Target, a YadA-like C-terminal region from Pseudomonadota: MAAGKADTDAAVNVSQLKAAVGGFNNVVNHLGNEIHRVDREARAGTASAAAMANLPQAYLPGKSMFAIAGAGHRGEHGYAAGLSTISDNGKWIIKSSVSGNTRGDVTYGAGVGYQW

Starting design, an 83-residue minibinder: SLEDAVARIFRIMGKQARATLPDYEVTLEIEREDHDGHTRLEVVLRLVRGDEELVIVAVLEDGVLTVTITHGDQVLTVPFNLS

Co-folded model of the target and the binder:
């Protein structure tokens, strides 16, 4: 009759081991999903930056410009809009921009230039 | 959602317009409509200075963002496939 007790203890140990393996597999699957998500977001962020880099800017004194651009990178796409203005004497340039991508991330920025 | 991201982009653009173009009056209107699981987002950004007006209308529907820029008798429409 000792076999019944030992078999029960062995079954609990096997059940505990199976639960631990299942938990580990869940963690491994989650990490794999996170790696792919980070990869897609990085590629989409690059597409956003590429779109922003292709925005034209105002180039005539006293003028302002609204611009739009798009870009692609490794299966992801970015789109951007920008505003710029040049002072009446032509020396100061102010610009700002915002971008989105296929992952739904938003990127924005601004800059000032002085030319002579 | 794609609509939420685009709406956020235009809200940022409105703030940027006020900062970058201080001589302009900036009006931003965003309208969202849901029809049987379809969502349509319409954005109107208006930049006004005296008698000058630049109007940017962006319509997002079925994954396509269509941007129309109007200044006087000049009109340009550009589609962006975001799907």
């Amino acid at each position: 009759m000792a076999a019944g007790k030992a078999d029960t203890d062995a079954a609990v140990n096997v059940s505990q081991l199976k639960a631990a393996v299942g938990g580990f597999n869940n963690v491994v699957n989650h990490l794999g999903n996170e790696i792919h998500r980070v990869d897609r977001e990085a590629r989409a962020g690059t597409a956003s930056a590429a779109a922003m880099a292709n925005l034209p800017q105002a180039y005539l004194p006293g003028k302002s410009m609204f611009a739009i651009a798009g870009a692609g990178h490794r299966g992801e796409h970015g789109y951007a809009a920008g505003l710029s203005t040049i002072s009446d004497n032509g020396k100061w340039i102010i610009k700002s921009s915002v971008s989105g991508n296929t992952r739904g991330d938003v990127t924005y920025g601004a800059g000032v230039g002085y030319q002579w | 959602s794609l609509e939420d991201a685009v709406a956020r982009i235009f809200r940022i653009m409105g703030k940027q317009a006020r900062a970058t173009l201080p001589d302009y009056e900036v009006t931003l209107e965003i309208e969202r409509e849901d029809h049987d699981g379809h969502t349509r987002l319409e954005v109107v950004l208006r930049l006004v200075r005296g008698d000058e007006e630049l109007v940017i209308v962006a319509v997002l529907e079925d994954g396509v963002l269509t941007v129309t820029i109007t200044h006087g008798d000049q009109v340009l429409t550009v589609p962006f496939n975001l799907s």

The site is a face of the target's β-strands, where nonpolar residues such as Phe66, Ile68, Leu83 and Val98 lie among serines and tyrosines. The binder meets it mainly through helix 1 and strands 3 to 5. Every structure and outcome described here is computed, not measured.

Each variant carries one edit to the binder and is ranked against the baseline, the best design so far.

## Variant 1: Gln16Val

What happens when Gln16Val puts a short, nonpolar side chain into helix 1?

Result: The variant scores below the baseline. Gln16 rests against target Ser96 and Ser97 and hydrogen-bonds to the Ser97 backbone. Valine touches target Leu83 and Ser96 but cannot form that bond, a likely cause of the drop. Binder Ile12 and Thr20 also lose contacts.

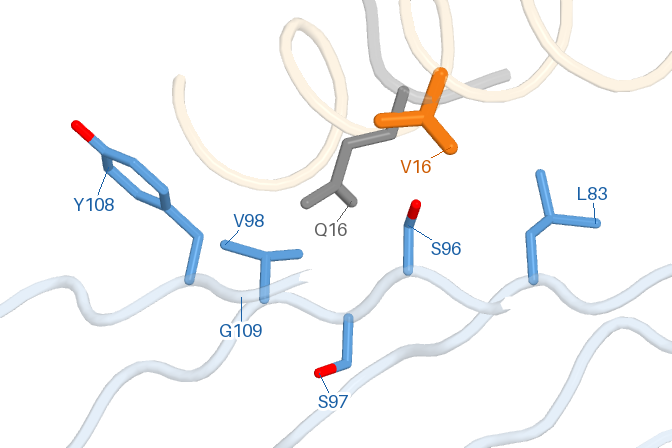
Gln16Val, with the old side chain gray, the new one orange, and target residues including Leu83, Ser96 and Ser97 blue. Dashes in these pictures mark polar contacts in a single prediction; some don't hold up in repeat predictions, and the text doesn't count them.

## Variant 2: Ile9Arg

How does helix 1 respond to the long, positively charged side chain of Ile9Arg?

Result: Predicted binding is far weaker. Ile9 lies against target Val98, Ser99 and Val106, whereas the arginine variant cannot be placed reliably on the target. This largely nonpolar patch probably accommodates neither its length nor its charge.

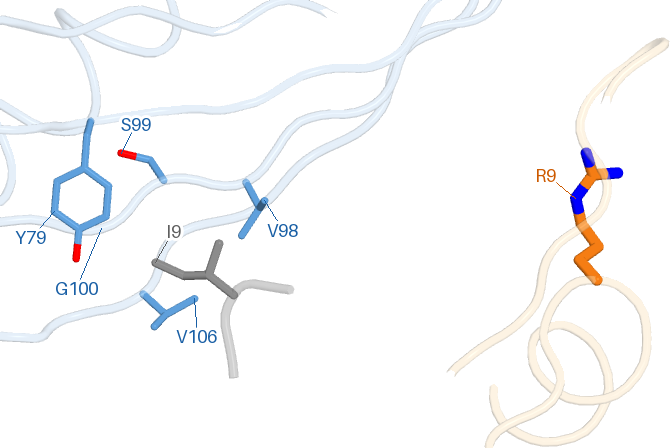
Ile9Arg, laid onto the baseline's pose, near target Val98, Ser99 and Val106.

## Variant 3: Met13Leu

Does it matter if Met13Leu exchanges one hydrophobic residue for another in helix 1?

Result: This variant scores far above the baseline and takes its place. Both side chains contact target Phe66, Ala81, Leu83 and Val98, so the partners alone do not explain the gain. Leucine, branched and less flexible, may fit this nonpolar patch while giving up less freedom of movement.

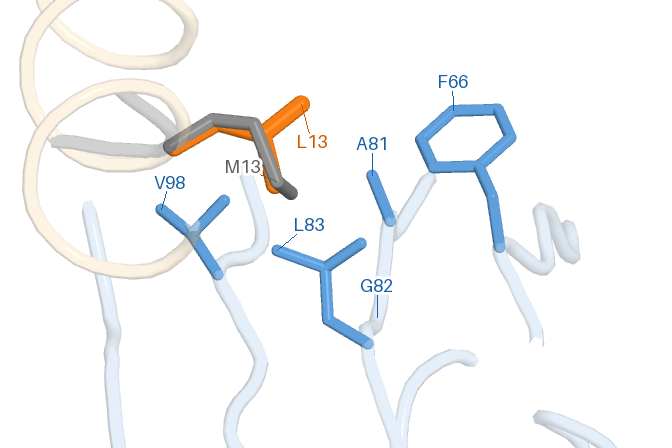
Met13Leu among target Phe66, Ala81, Leu83 and Val98.

## Variant 4: Ile69Lys

With Leu13 carried forward, what does Ile69Lys do in strand 4?

Result: The design is predicted to bind far more weakly. Ile69 sits against target Phe66, while lysine finds no lasting partner. Binder Val78 also loses target Ile68, although binder Thr20 gains target Ser84. Replacing the aromatic ring's nonpolar neighbour with a charge is the likely cost.

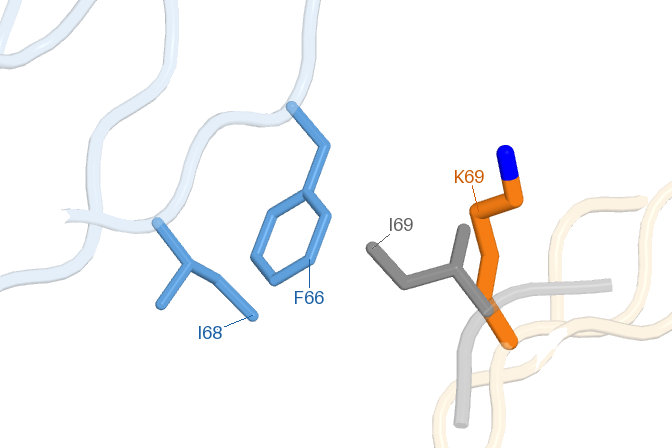
Ile69Lys beside target Phe66 and Ile68.

## Variant 5: Gln16Ser

What if position 16 in helix 1 stays polar but shrinks, as in Gln16Ser?

Result: It scores far below the baseline. Serine only grazes target Leu83 and Ser96, and the hydrogen bond to the target's Ser97 backbone disappears. Together with the valine variant, this suggests that the position needs reach as well as a polar tip.

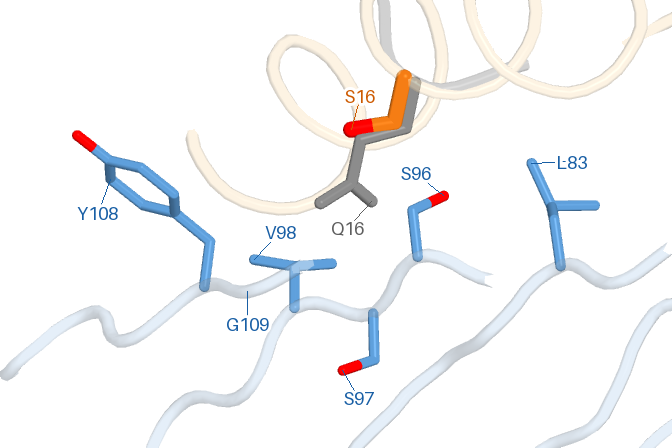
Gln16Ser facing target Leu83, Ser96 and Ser97.

## Variant 6: Val67Ile

What comes of adding one carbon to a strand 4 side chain through Val67Ile?

Result: Predicted binding is essentially unchanged, and Val67 stays. Either residue leans on target Ile68, and the extra carbon reaches no new partner.

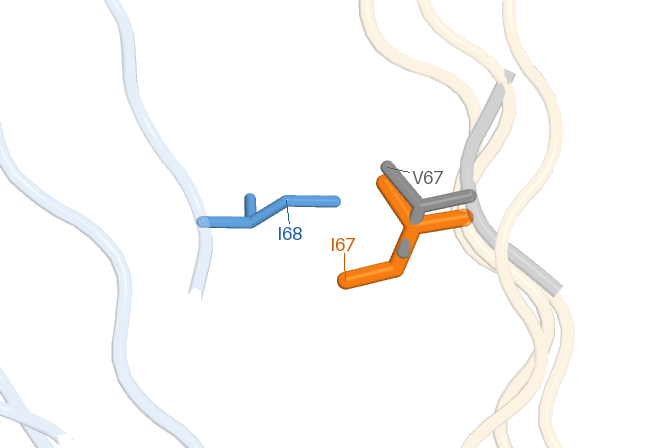
Val67Ile next to target Ile68.

## Variant 7: Phe80Ile

How does the design fare when Phe80Ile removes an aromatic ring from strand 5?

Result: It scores about level with the baseline, which keeps Phe80. The ring spans target Ile68, Ala69 and Tyr79, whereas isoleucine merely brushes Ile68. The contacts do not explain why that loss costs so little.

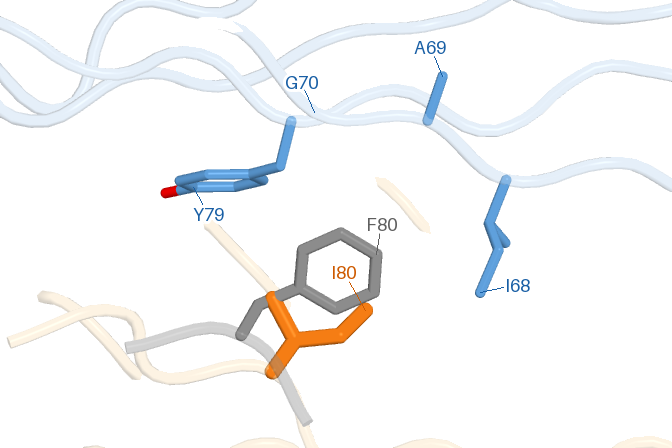
Phe80Ile with target Ile68, Ala69, Gly70 and Tyr79.

## Variant 8: Leu13Trp

What follows when Leu13Trp places a much larger hydrophobic residue in helix 1?

Result: The variant scores far below the baseline. Leucine nestles among target Phe66, Ala81, Leu83 and Val98, but with tryptophan no dependable arrangement of the complex emerges. Methionine, leucine and tryptophan are all hydrophobic, so size and shape probably separate them, with the double ring too bulky to fit.

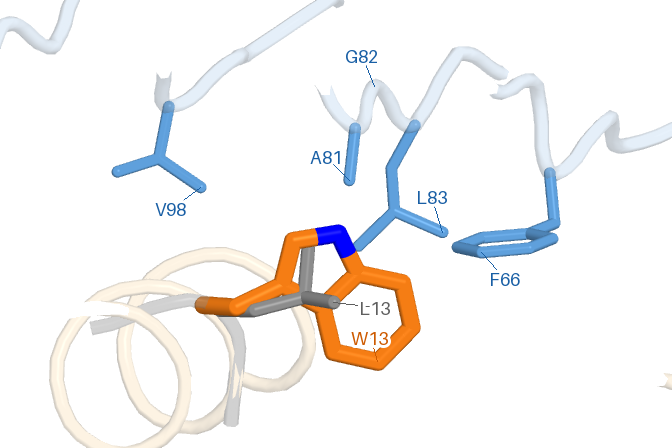
Leu13Trp with target Phe66, Ala81, Leu83 and Val98.

## Variant 9: Thr20Trp

And what does tryptophan do at the end of helix 1, in Thr20Trp?

Result: Predicted binding holds about steady, so the edit is not kept. Like threonine, tryptophan touches target Ile94 and hydrogen-bonds to target Ser96, but it lacks the contact with Leu83. Elsewhere, gains at target Ile68, Gly70 and Thr102 may offset lost packing at Thr85, Ser97 and Tyr108.

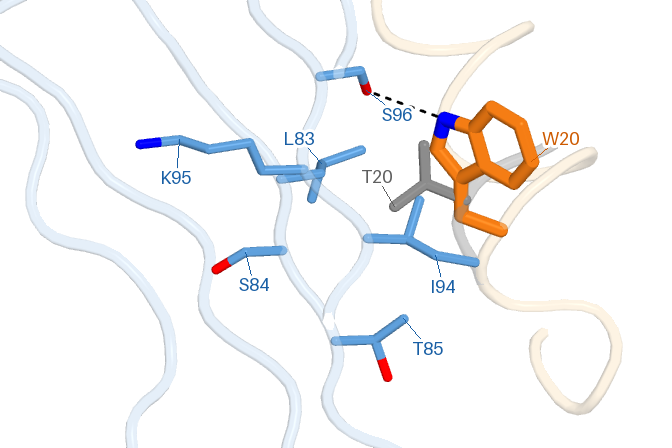
Thr20Trp near target Leu83, Ile94 and Ser96.

## Variant 10: Glu3Ala

Does anything change when Glu3Ala removes a negative charge early in helix 1?

Result: The two designs score about alike, and Glu3 remains. Neither side chain keeps in touch with the target, which is consistent with a neutral outcome.

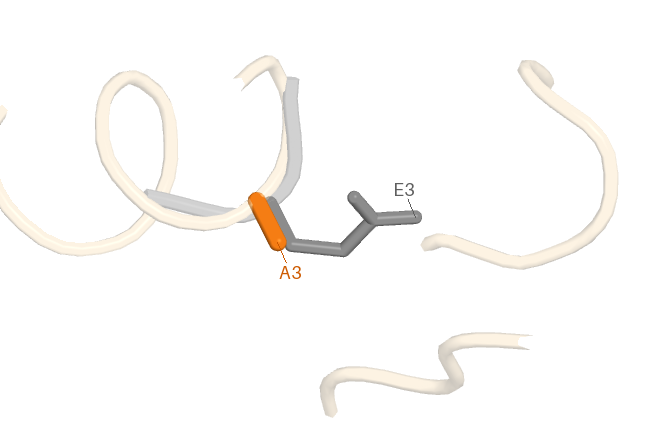
Glu3Ala, with no target residue close enough to draw.

## Variant 11: Leu65Val

What is the effect of shortening a strand 4 side chain with Leu65Val?

Result: The variant is predicted to bind about as tightly as the baseline, which retains Leu65. Leucine only skims target Tyr79 and valine makes no persistent contact, so there is apparently little to lose.

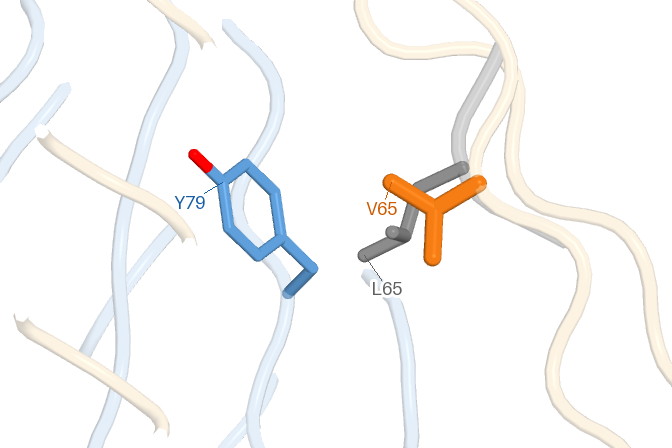
Leu65Val near target Tyr79.

## Variant 12: Ile56Arg

How does strand 3 take to a positive charge, introduced by Ile56Arg?

Result: Far weaker binding is predicted. Both residues contact target Phe66, so a missing partner is not the explanation. As with lysine at binder position 69, a charge near that ring may be costly to shield from water. Losing a strand-favoring isoleucine could also unsettle the binder's sheet.

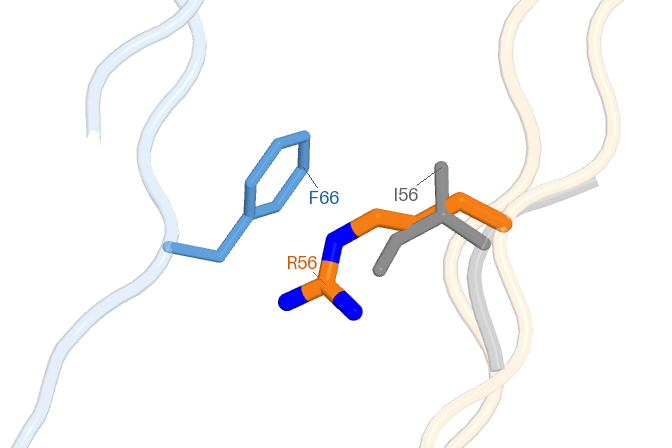
Ile56Arg beside target Phe66.

## Variant 13: Leu47Met

What does the longer, unbranched side chain of Leu47Met do in strand 2?

Result: It scores roughly even with the baseline and is not carried forward. Methionine turns leucine's glancing touch on target Leu83 into fuller packing, but added contact need not improve a design.

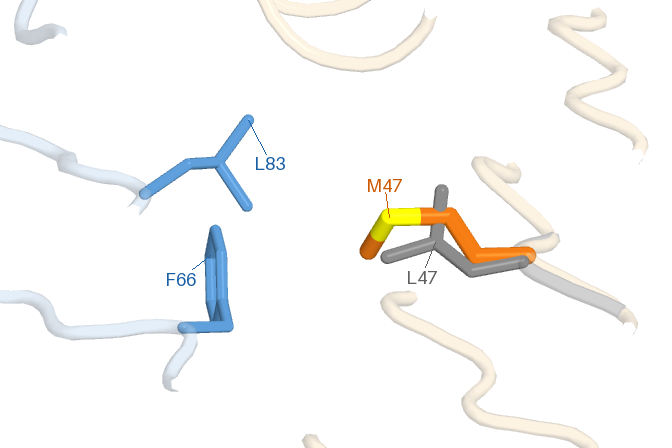
Leu47Met with target Phe66 and Leu83.

## Variant 14: Ile12Asn

What happens when Ile12Asn gives helix 1 a polar amide in place of a hydrocarbon?

Result: The design scores far below the baseline. Ile12 contacts target Val98 and Tyr108, while asparagine retains only Val98. Binder Gln16 gains a hydrogen bond to target Ser96, but this seemingly cannot repay the lost nonpolar packing.

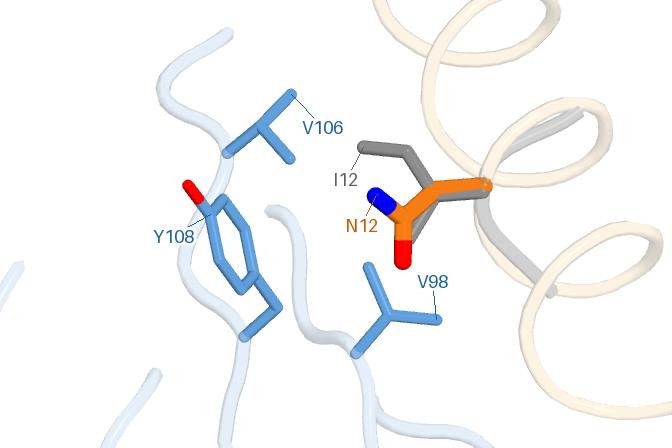
Ile12Asn opposite target Val98, Val106 and Tyr108.

## Variant 15: Thr20Ile

Back at the end of helix 1, what if Thr20Ile keeps the branching but drops the hydroxyl?

Result: The variant is predicted to bind more tightly and becomes the baseline. Isoleucine gives up the hydrogen bond to target Ser96, keeps target Leu83 and Ile94, and adds Lys95. Binder Ile69 and Phe80 also gain target Ile68 and Gly70, respectively. Compact nonpolar packing seems to outweigh that bond, and tryptophan, which loses Leu83, brings no such gain.

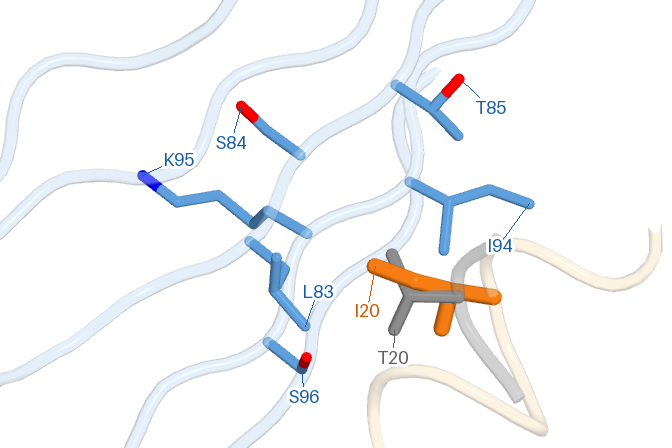
Thr20Ile with target Leu83, Ile94, Lys95 and Ser96.

## Variant 16: Ile9Val

With Leu13 and Ile20 in place, how does trimming one carbon from helix 1 by Ile9Val play out?

Result: It scores above the baseline, and Val9 is carried forward. Valine keeps isoleucine's current contacts with target Tyr79, Val98 and Val106 but drops Ser99, while binder Leu82 gains target Thr102. A smaller nonpolar residue may let the helix settle better, which also fits the outcome with arginine.

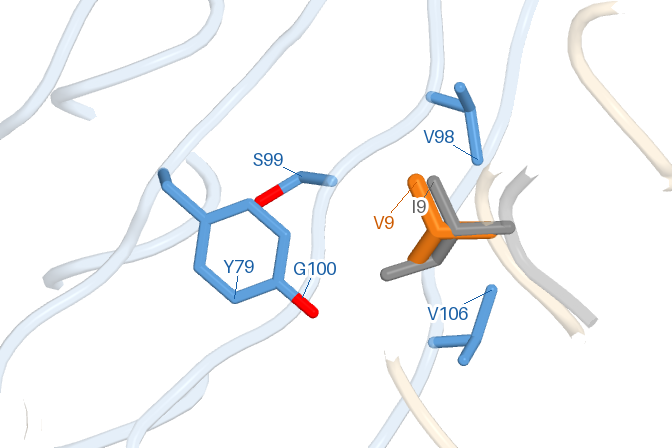
Ile9Val among target Tyr79, Val98, Ser99 and Val106.

## Variant 17: Arg8Lys

Does the form of a positive charge matter when Arg8Lys alters helix 1?

Result: Predicted binding hardly moves, and Arg8 stays. Both residues lie against target Val106, probably through the hydrocarbon stretch that each provides.

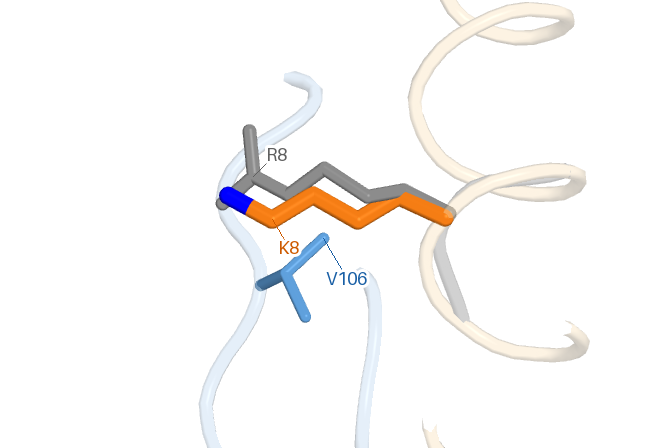
Arg8Lys next to target Val106.

## What this target wants from a binder

The best design combines Ile9Val, Met13Leu and Thr20Ile. It scores far above the starting design, and its interface is predicted with confidence.

Final sequence: SLEDAVARVFRILGKQARAILPDYEVTLEIEREDHDGHTRLEVVLRLVRGDEELVIVAVLEDGVLTVTITHGDQVLTVPFNLS

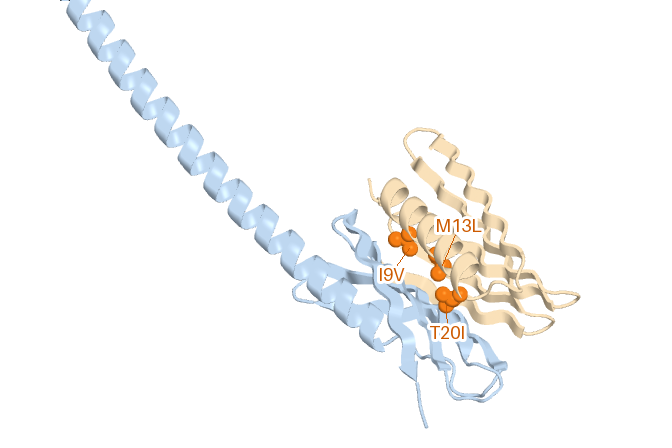
The final complex, with the target pale blue, the binder pale orange, and the side chains from Ile9Val, Met13Leu and Thr20Ile as orange spheres.

The predictions favor a helix that lays moderately sized nonpolar side chains across target Leu83, Ile94, Val98, Val106 and Tyr108. Among the binder residues tried, that means valine at 9, isoleucine at 12, leucine at 13 and isoleucine at 20. Within this row they favor glutamine at 16, long enough to hydrogen-bond to the target's Ser97 backbone. From the binder's sheet, they favor Ile56 and Ile69 against target Phe66.

The changes to avoid, by these predictions, are a positive charge at binder position 9, 56 or 69, a polar amide at 12, a bulky ring at 13 and a short side chain at 16. The edits tried at binder positions 3, 8, 47, 65, 67 and 80 leave predicted binding about the same, so those positions appear to offer more freedom.